Designing an antibody Fv against a Coniochaeta ABM domain protein

The target was an ABM domain-containing protein from the fungus Coniochaeta, possibly just one domain of it. Its site combined helices, strands and loops, with nonpolar side chains lying among charged ones.

Target sequence: MAIVDLTAALTLNPGKLKRLLEEFDSISKFVKANEPGVLRYELHRGLPEKNGGADIVIIREIYASEDAQKAHLETPQCQAFIKAMEEEKLCSDVKVVFTATKADLGFASRL

Starting Fv: VH: EVQLVQSGAEVKKPGASVKVSCKASGYFFVLHLIYWVRQAPGQGLEWIGEIDIMDLEKNFNEKFKSRATLTVDTSTSTAYLELSSLRSEDTAVYYCARDRSGDYWGQGTLVTVSS VL: DIQMTQSPSSLSASVGDRVTITCKASQNVGSKLAWFQQKPGKAPKGLIRSASILESGVPSRFSGSGSGTDFTLTISSLQPEDFATYYCQQYYDVPLTFGQGTKVEIK

Modelled complex:
């Protein structure tokens, strides 16, 4: 089973950060409690003053398998998150990048 | 508002190919999947295959796997179905739909295959 | 492949009637079951996902229930615009498969 590692970059519309964080908090609690196949699921707030005024969040996601990633997408909770994001116009742009989990270069963390 | 708008009706001869487009709007195309279904006159719904836009993974009904090609153009938010080696039995309305649960559908594209 | 069997194949009903349509899967599909409405000459319209969750804009008179292999679509009080063909679909495993349809006609 191949590990799935992806990064989502969300560019927020003005005034939408609090609402996005509320929705992410809700889904991340569900994921932690119910989806052991989701190995990493975290959000990093961008710093607009360092990013040209852009309000960006980065979501890091690691799944134990393709099946785990697909199952996560199909949960009512994930569908509710996507629905909220689209209908409430939380974002002006969404990018998703898939990467290899292990690379020959660099190191993960000294933590 | 979510919309899937399909290309217009096609008339083809046996042995030809057809390419049907499905242009998506009102949502983030990369976060969803498109599947394709056909409906022959007076018949039920037959699933052809799907493409997950996020990772470009595809699955096909084995009946169509050798003749069906699924592609996307993310810059135009458009999905495509190409069906080759057409036969008269391929005469049907072809639909695209969003996600495996089929929550939104295109208006349909009539493909008529006749000699 | 997972075979989906609907019953009845057709039914006649009056405005205001309670209508029940069943769908049986040949193997366990959990709750990965959708219902669609199709009117003549039109594309199918999504009604229900996950066996029981109404799609946006679908009237509350529609409801779905069941899990595993046995599923039910209920229309609590049939309206004139509800005369159509209804399909179930499993999305537990590929190939995704549909029931044969249930035509609801005016009595």

All structures and outcomes here came from computational prediction, not from the bench. Numbering runs sequentially along each chain rather than following an antibody scheme. Each variant was made from the best design so far and compared with it.

1. Changing heavy-chain methionine 54 to isoleucine likely weakened engagement, going by the prediction. This CDR-H2 methionine had rested on the target's Leu73, Val96 and Phe98, whereas the variant had no reliable pose. Isoleucine is also nonpolar, but its shorter, branched shape may have fitted that patch poorly. Methionine stayed.

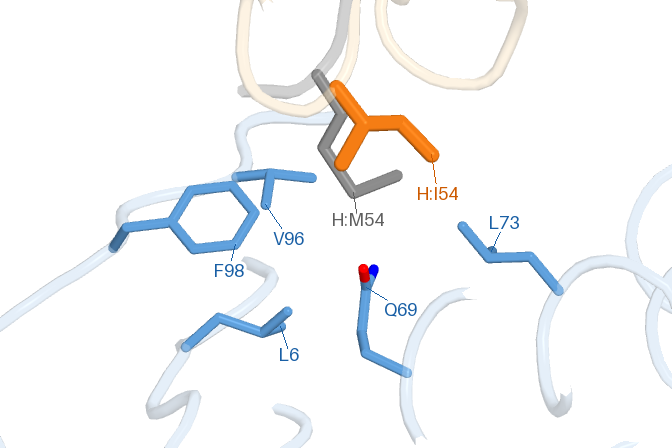
Heavy-chain methionine 54 to isoleucine near the target's Leu73, Val96 and Phe98, with the old side chain gray, the new one orange and target residues blue. The close-ups each come from a single predicted structure, whose polar contacts are dashed; a bond that most other predictions lack is treated as absent in the text.

2. Here's the deal with heavy-chain aspartate 55 to leucine: it was predicted to bind worse. The aspartate, also in CDR-H2, had formed a salt bridge with the target's Lys70 and touched Phe98. Leucine cannot pair with a charge, which may have contributed, but the variant could not be placed with confidence. It was dropped.

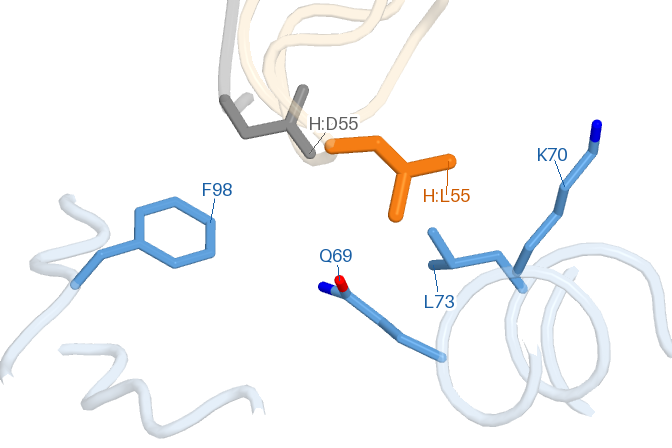
Heavy-chain aspartate 55 to leucine, with the target's Lys70 and Phe98.

3. According to the model, heavy-chain phenylalanine 28 to leucine increased binding. In CDR-H1, the ring had contacted the target's Met85, Glu86, Cys91, Asp93 and Val94. Leucine gave up Cys91 and Asp93 but kept the rest, along with the backbone hydrogen bond to Glu86. Meanwhile, heavy-chain Val30 took over from Leu31 against the target's Val94. Perhaps the smaller side chain let the loop settle more comfortably. This change was carried forward.

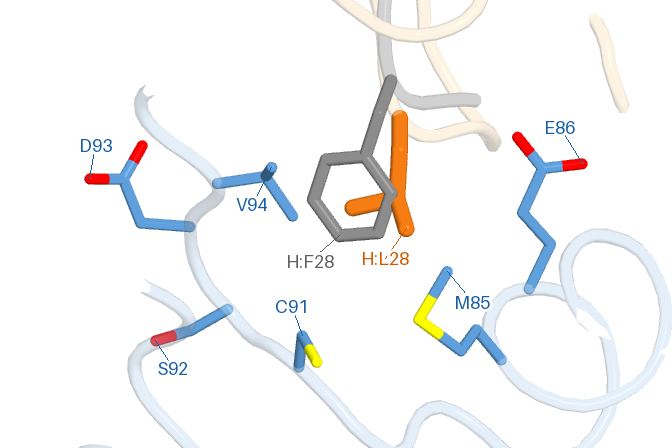
Heavy-chain phenylalanine 28 to leucine, with the target's Met85, Glu86, Cys91, Asp93 and Val94.

4. As for heavy-chain aspartate 52 to phenylalanine, the binder ended up with better predicted binding. The contacts didn't really explain it. This CDR-H2 position lost its salt bridge to the target's Lys70, as did heavy-chain Asp55, and the new ring found no consistent partner. Heavy-chain Leu28 did reach the target's Cys91. My guess is that thinning out the loop's crowded negative charges helped. Phe52 joined Leu28 in the best design so far.

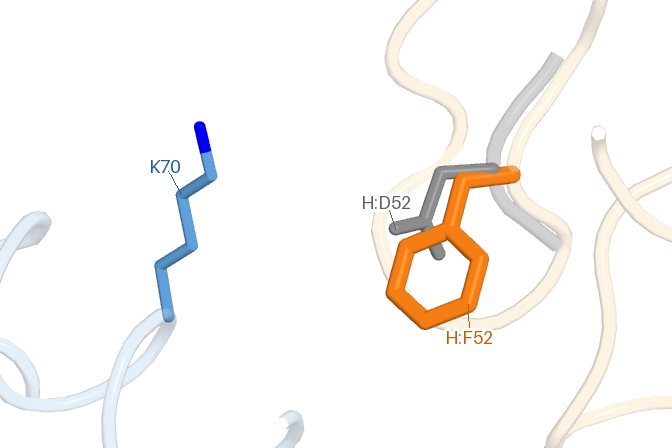
Heavy-chain aspartate 52 to phenylalanine, with the target's Lys70.

5. If I had to sum up the prediction for heavy-chain methionine 54 to valine, it'd be "far worse". Methionine had been lying against the target's Val96 and Phe98, and with valine no convincing complex emerged. Like isoleucine, valine branches close to the backbone and probably lacked the reach for those strand residues. It was discarded.

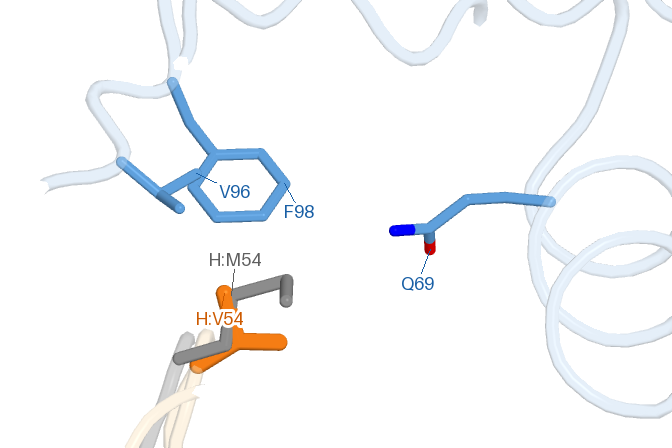
Heavy-chain methionine 54 to valine, with the target's Val96 and Phe98.

6. With heavy-chain methionine 54 to lysine, modelled engagement fell sharply. The contacts with the target's Val96 and Phe98 gave way to an uncertain pose. Lysine has the length and flexibility, but it would bring a charge onto a greasy surface. Together, the substitutions suggested that this spot needed both reach and nonpolar character, so methionine remained.

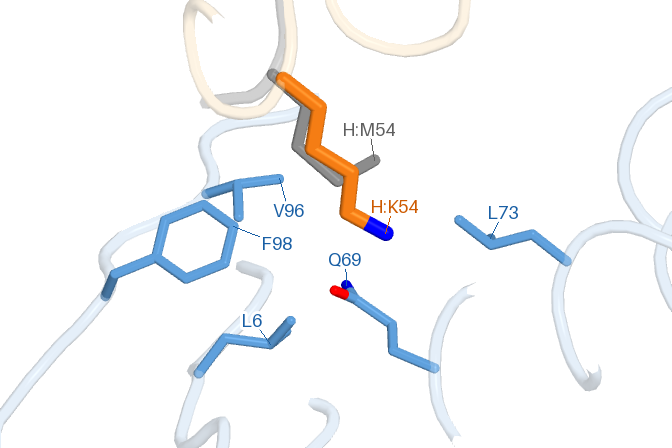
Heavy-chain methionine 54 to lysine, with the target's Leu73, Val96 and Phe98.

7. The story with heavy-chain leucine 31 to asparagine was much weaker predicted binding. This CDR-H1 leucine had leaned on the target's helical Ile82, and the variant found no dependable placement. Asparagine is similar in size, but its amide wants hydrogen-bond partners that an isoleucine side chain cannot supply, a plausible reason for the loss. The change was not kept.

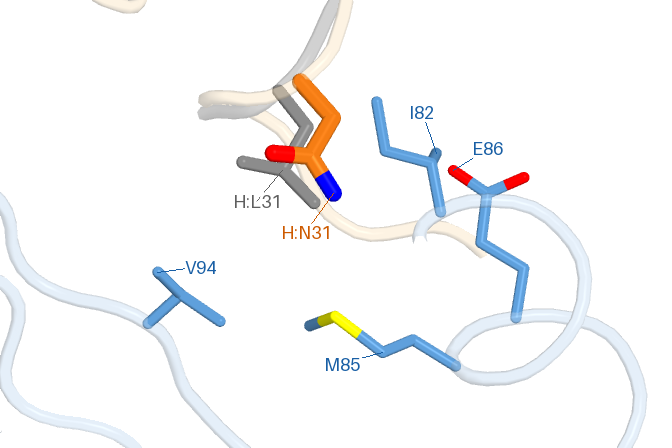
Heavy-chain leucine 31 to asparagine, with the target's Ile82, Met85 and Val94.

8. In the model, heavy-chain leucine 28 to methionine decreased binding. Methionine preserved the backbone hydrogen bond to the target's Glu86 and still touched Glu86 and Val94, but it lost Met85 and Cys91. An unbranched chain apparently filled this space less well than leucine's forked tip. Leucine stayed.

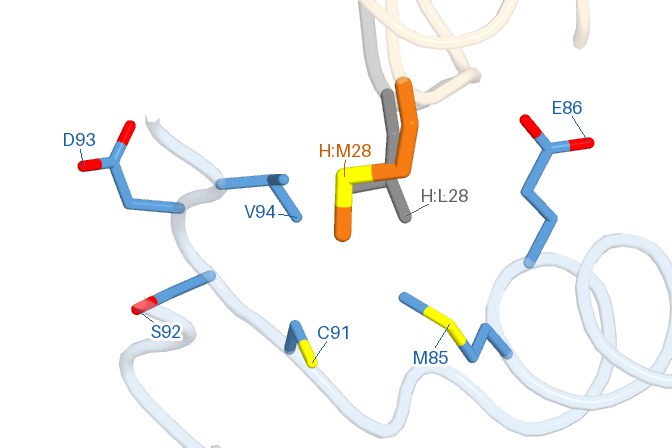
Heavy-chain leucine 28 to methionine, with the target's Met85, Glu86, Cys91 and Val94.

9. As for heavy-chain aspartate 55 to tyrosine, the binder was expected to bind far worse. By then, the aspartate's only contact was the target's Phe98. Pairing aromatic rings might sound attractive, but no trustworthy pose resulted, possibly because there was too little room. Aspartate was retained.

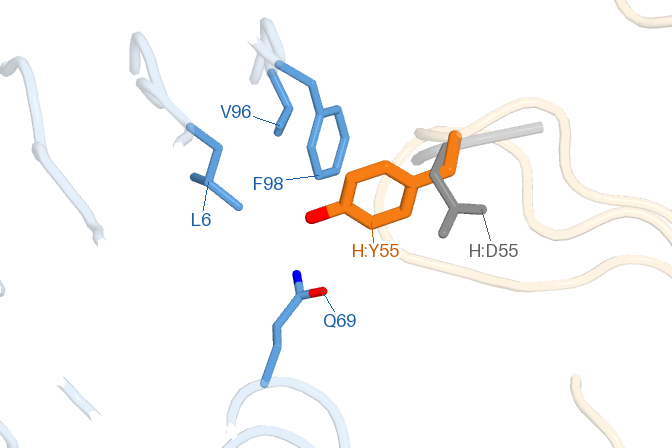
Heavy-chain aspartate 55 to tyrosine, laid onto the earlier design's pose, with the target's Gln69, Val96 and Phe98.

10. In a word, the prediction for heavy-chain tyrosine 27 to lysine was "worse". The CDR-H1 tyrosine had only grazed the target's Glu86, while lysine touched Ser92 in a shifted pose. Heavy-chain Phe52 gained contact with the target's Lys70, and heavy-chain Asp55 regained its salt bridge there. However, heavy-chain Leu28 lost its hydrogen bond to Glu86 and its contact with Cys91, and heavy-chain Leu31 left Ile82. Heavy-chain Arg98 also came near the target's like-charged Lys83. Those costs seemed to outweigh the gains, and the variant was set aside.

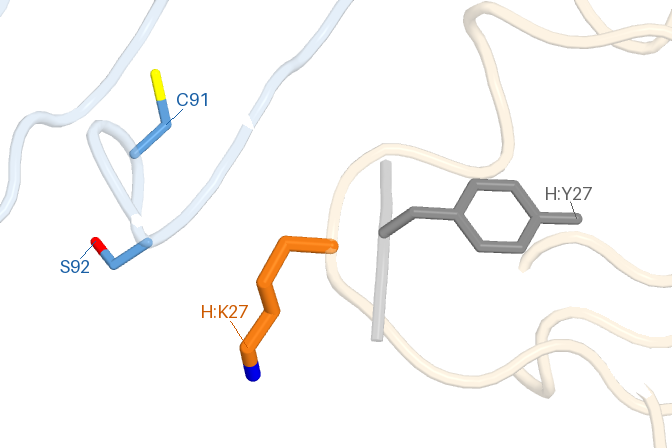
Heavy-chain tyrosine 27 to lysine, with the old binder laid onto the new pose, beside the target's Cys91 and Ser92.

11. With light-chain lysine 32 to arginine, predicted engagement held about steady. Either side chain at this CDR-L1 position formed a salt bridge with the target's Glu74, so one positive group appeared to serve as well as the other. The best design so far kept its lysine.

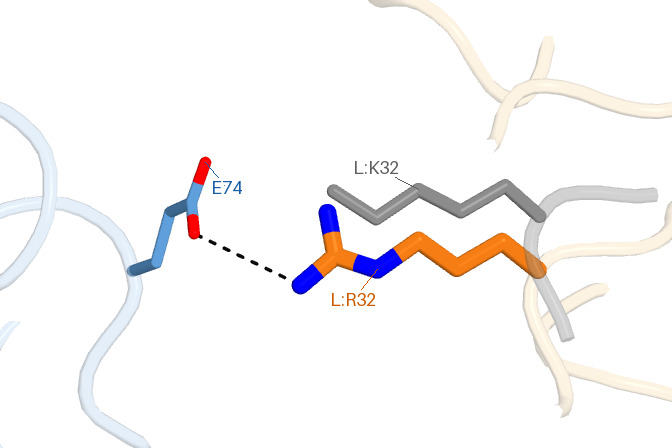
Light-chain lysine 32 to arginine, with the target's Glu74.

12. Here's how heavy-chain leucine 28 to valine went: it bound worse in the prediction. Like methionine, valine kept the backbone hydrogen bond and the contacts with the target's Glu86 and Val94, while losing Met85 and Cys91. It was probably too short, so the gain from replacing phenylalanine had not simply meant that smaller was better. Leucine remained.

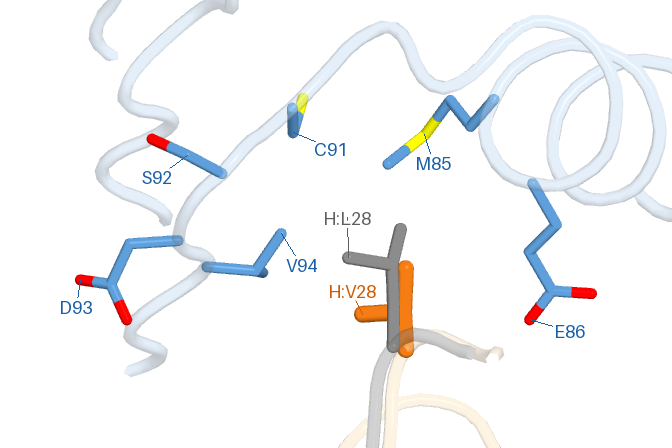
Heavy-chain leucine 28 to valine, with the target's Met85, Glu86, Cys91 and Val94.

13. According to the model, heavy-chain tyrosine 27 to arginine greatly decreased binding. Tyrosine's faint contact with the target's Glu86 could hardly account for that, and the variant had no settled pose to inspect. As with lysine, adding a positive charge near that glutamate brought no benefit. The change was dropped.

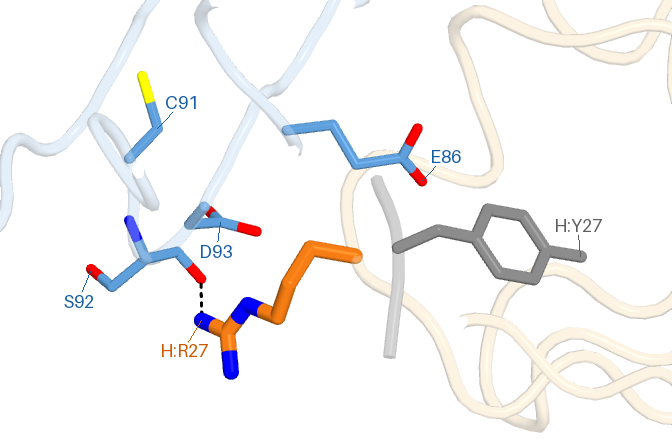
Heavy-chain tyrosine 27 to arginine, with the target's Glu86, Ser92 and Asp93.

14. As for heavy-chain aspartate 55 to glutamate, predicted binding ended up far worse. Aspartate had sat against the target's Phe98, and lengthening it by a single methylene left the pose unresolved. Since the charge was preserved, and leucine and tyrosine had also lost out, compact size or aspartate's influence on loop shape seemed the likelier explanation. Aspartate stayed.

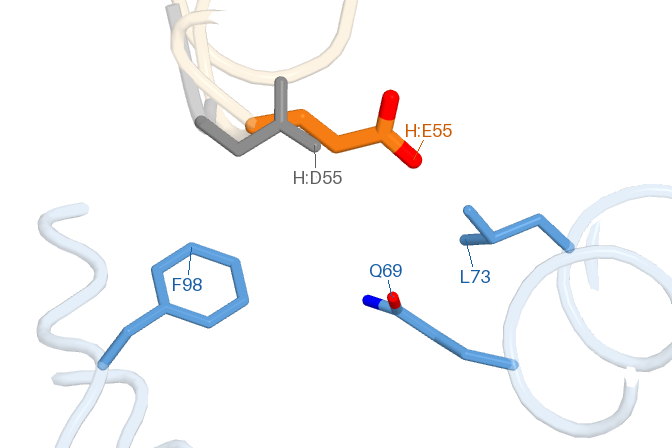
Heavy-chain aspartate 55 to glutamate, laid onto the earlier design's pose, with the target's Gln69, Leu73 and Phe98.

15. My one-word summary of the prediction for heavy-chain leucine 31 to phenylalanine would be "better". Leucine had reached only the target's Ile82, whereas the ring spanned Ile82, Met85 and Val94. Heavy-chain Val30 also picked up the target's Val96, and heavy-chain Met54 regained Leu73. In exchange, heavy-chain Leu28 lost Cys91, and light-chain Lys32 lost its salt bridge to Glu74. Broader nonpolar coverage presumably paid for those losses, which also fitted the result with asparagine. Phe31 was carried forward.

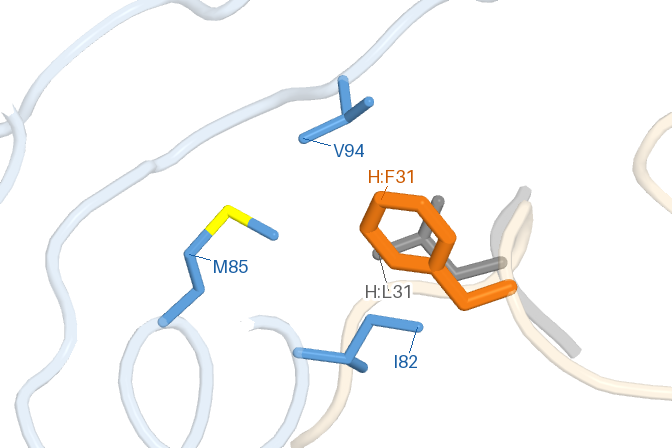
Heavy-chain leucine 31 to phenylalanine, with the target's Ile82, Met85 and Val94.

16. With heavy-chain tyrosine 27 to glutamate, computed engagement dropped steeply. Tyrosine had merely brushed the target's Glu86, yet without it the binder could not be positioned reliably. Charge repulsion alone would not explain why lysine and arginine also did poorly, so the ring may have been supporting CDR-H1's shape. Tyrosine was kept.

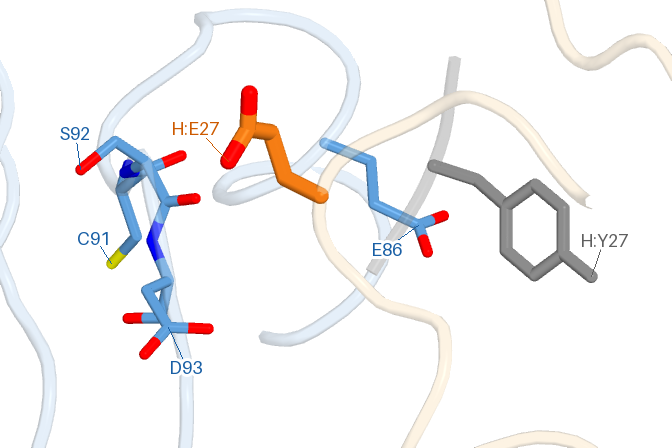
Heavy-chain tyrosine 27 to glutamate, laid onto the earlier design's pose, with the target's Glu86, Ser92 and Asp93.

The best design overall was variant 15, combining heavy-chain Leu28, Phe31 and Phe52. It was predicted to bind far better than the start, with moderate confidence in its interface.

Final Fv: VH: EVQLVQSGAEVKKPGASVKVSCKASGYLFVFHLIYWVRQAPGQGLEWIGEIFIMDLEKNFNEKFKSRATLTVDTSTSTAYLELSSLRSEDTAVYYCARDRSGDYWGQGTLVTVSS VL: DIQMTQSPSSLSASVGDRVTITCKASQNVGSKLAWFQQKPGKAPKGLIRSASILESGVPSRFSGSGSGTDFTLTISSLQPEDFATYYCQQYYDVPLTFGQGTKVEIK

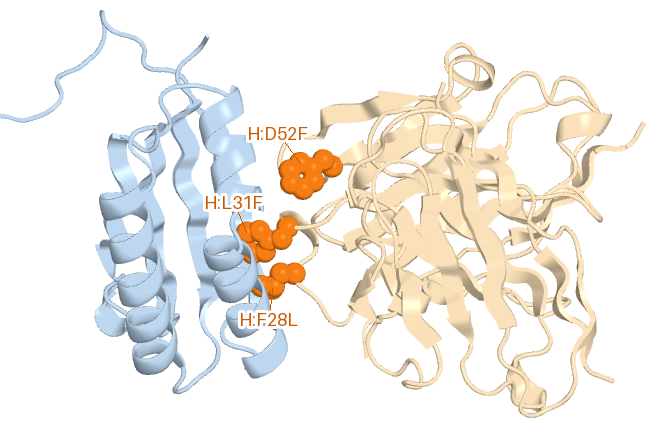
The whole final complex, with the target pale blue, the binder pale orange and the side chains that differ from the start as orange spheres.

So what did this target want? The predictions favored heavy-chain CDR-H1 and CDR-H2 covering the nonpolar surface between its helices and strands. In CDR-H1, that meant a medium-sized leucine at 28, an aromatic ring at 31 over the target's Ile82, Met85 and Val94, and Val30 against its Val94 and Val96. In CDR-H2, it meant a long, uncharged methionine at 54 across the target's Leu73, Val96 and Phe98, a compact aspartate at 55, and phenylalanine at 52, which ended up touching Leu73.

Polar contacts framed that surface. Heavy-chain His32 and the Leu28 backbone hydrogen-bonded to the target's Glu86, while heavy-chain Glu57 and Glu1 paired with its Lys70 and Lys89, respectively. Several other salt bridges disappeared as the design improved, so they looked negotiable. On the heavy chain, the predictions argued against charge at 27, methionine or valine at 28, a polar side chain at 31, short branched or charged residues at 54, and anything larger than aspartate at 55.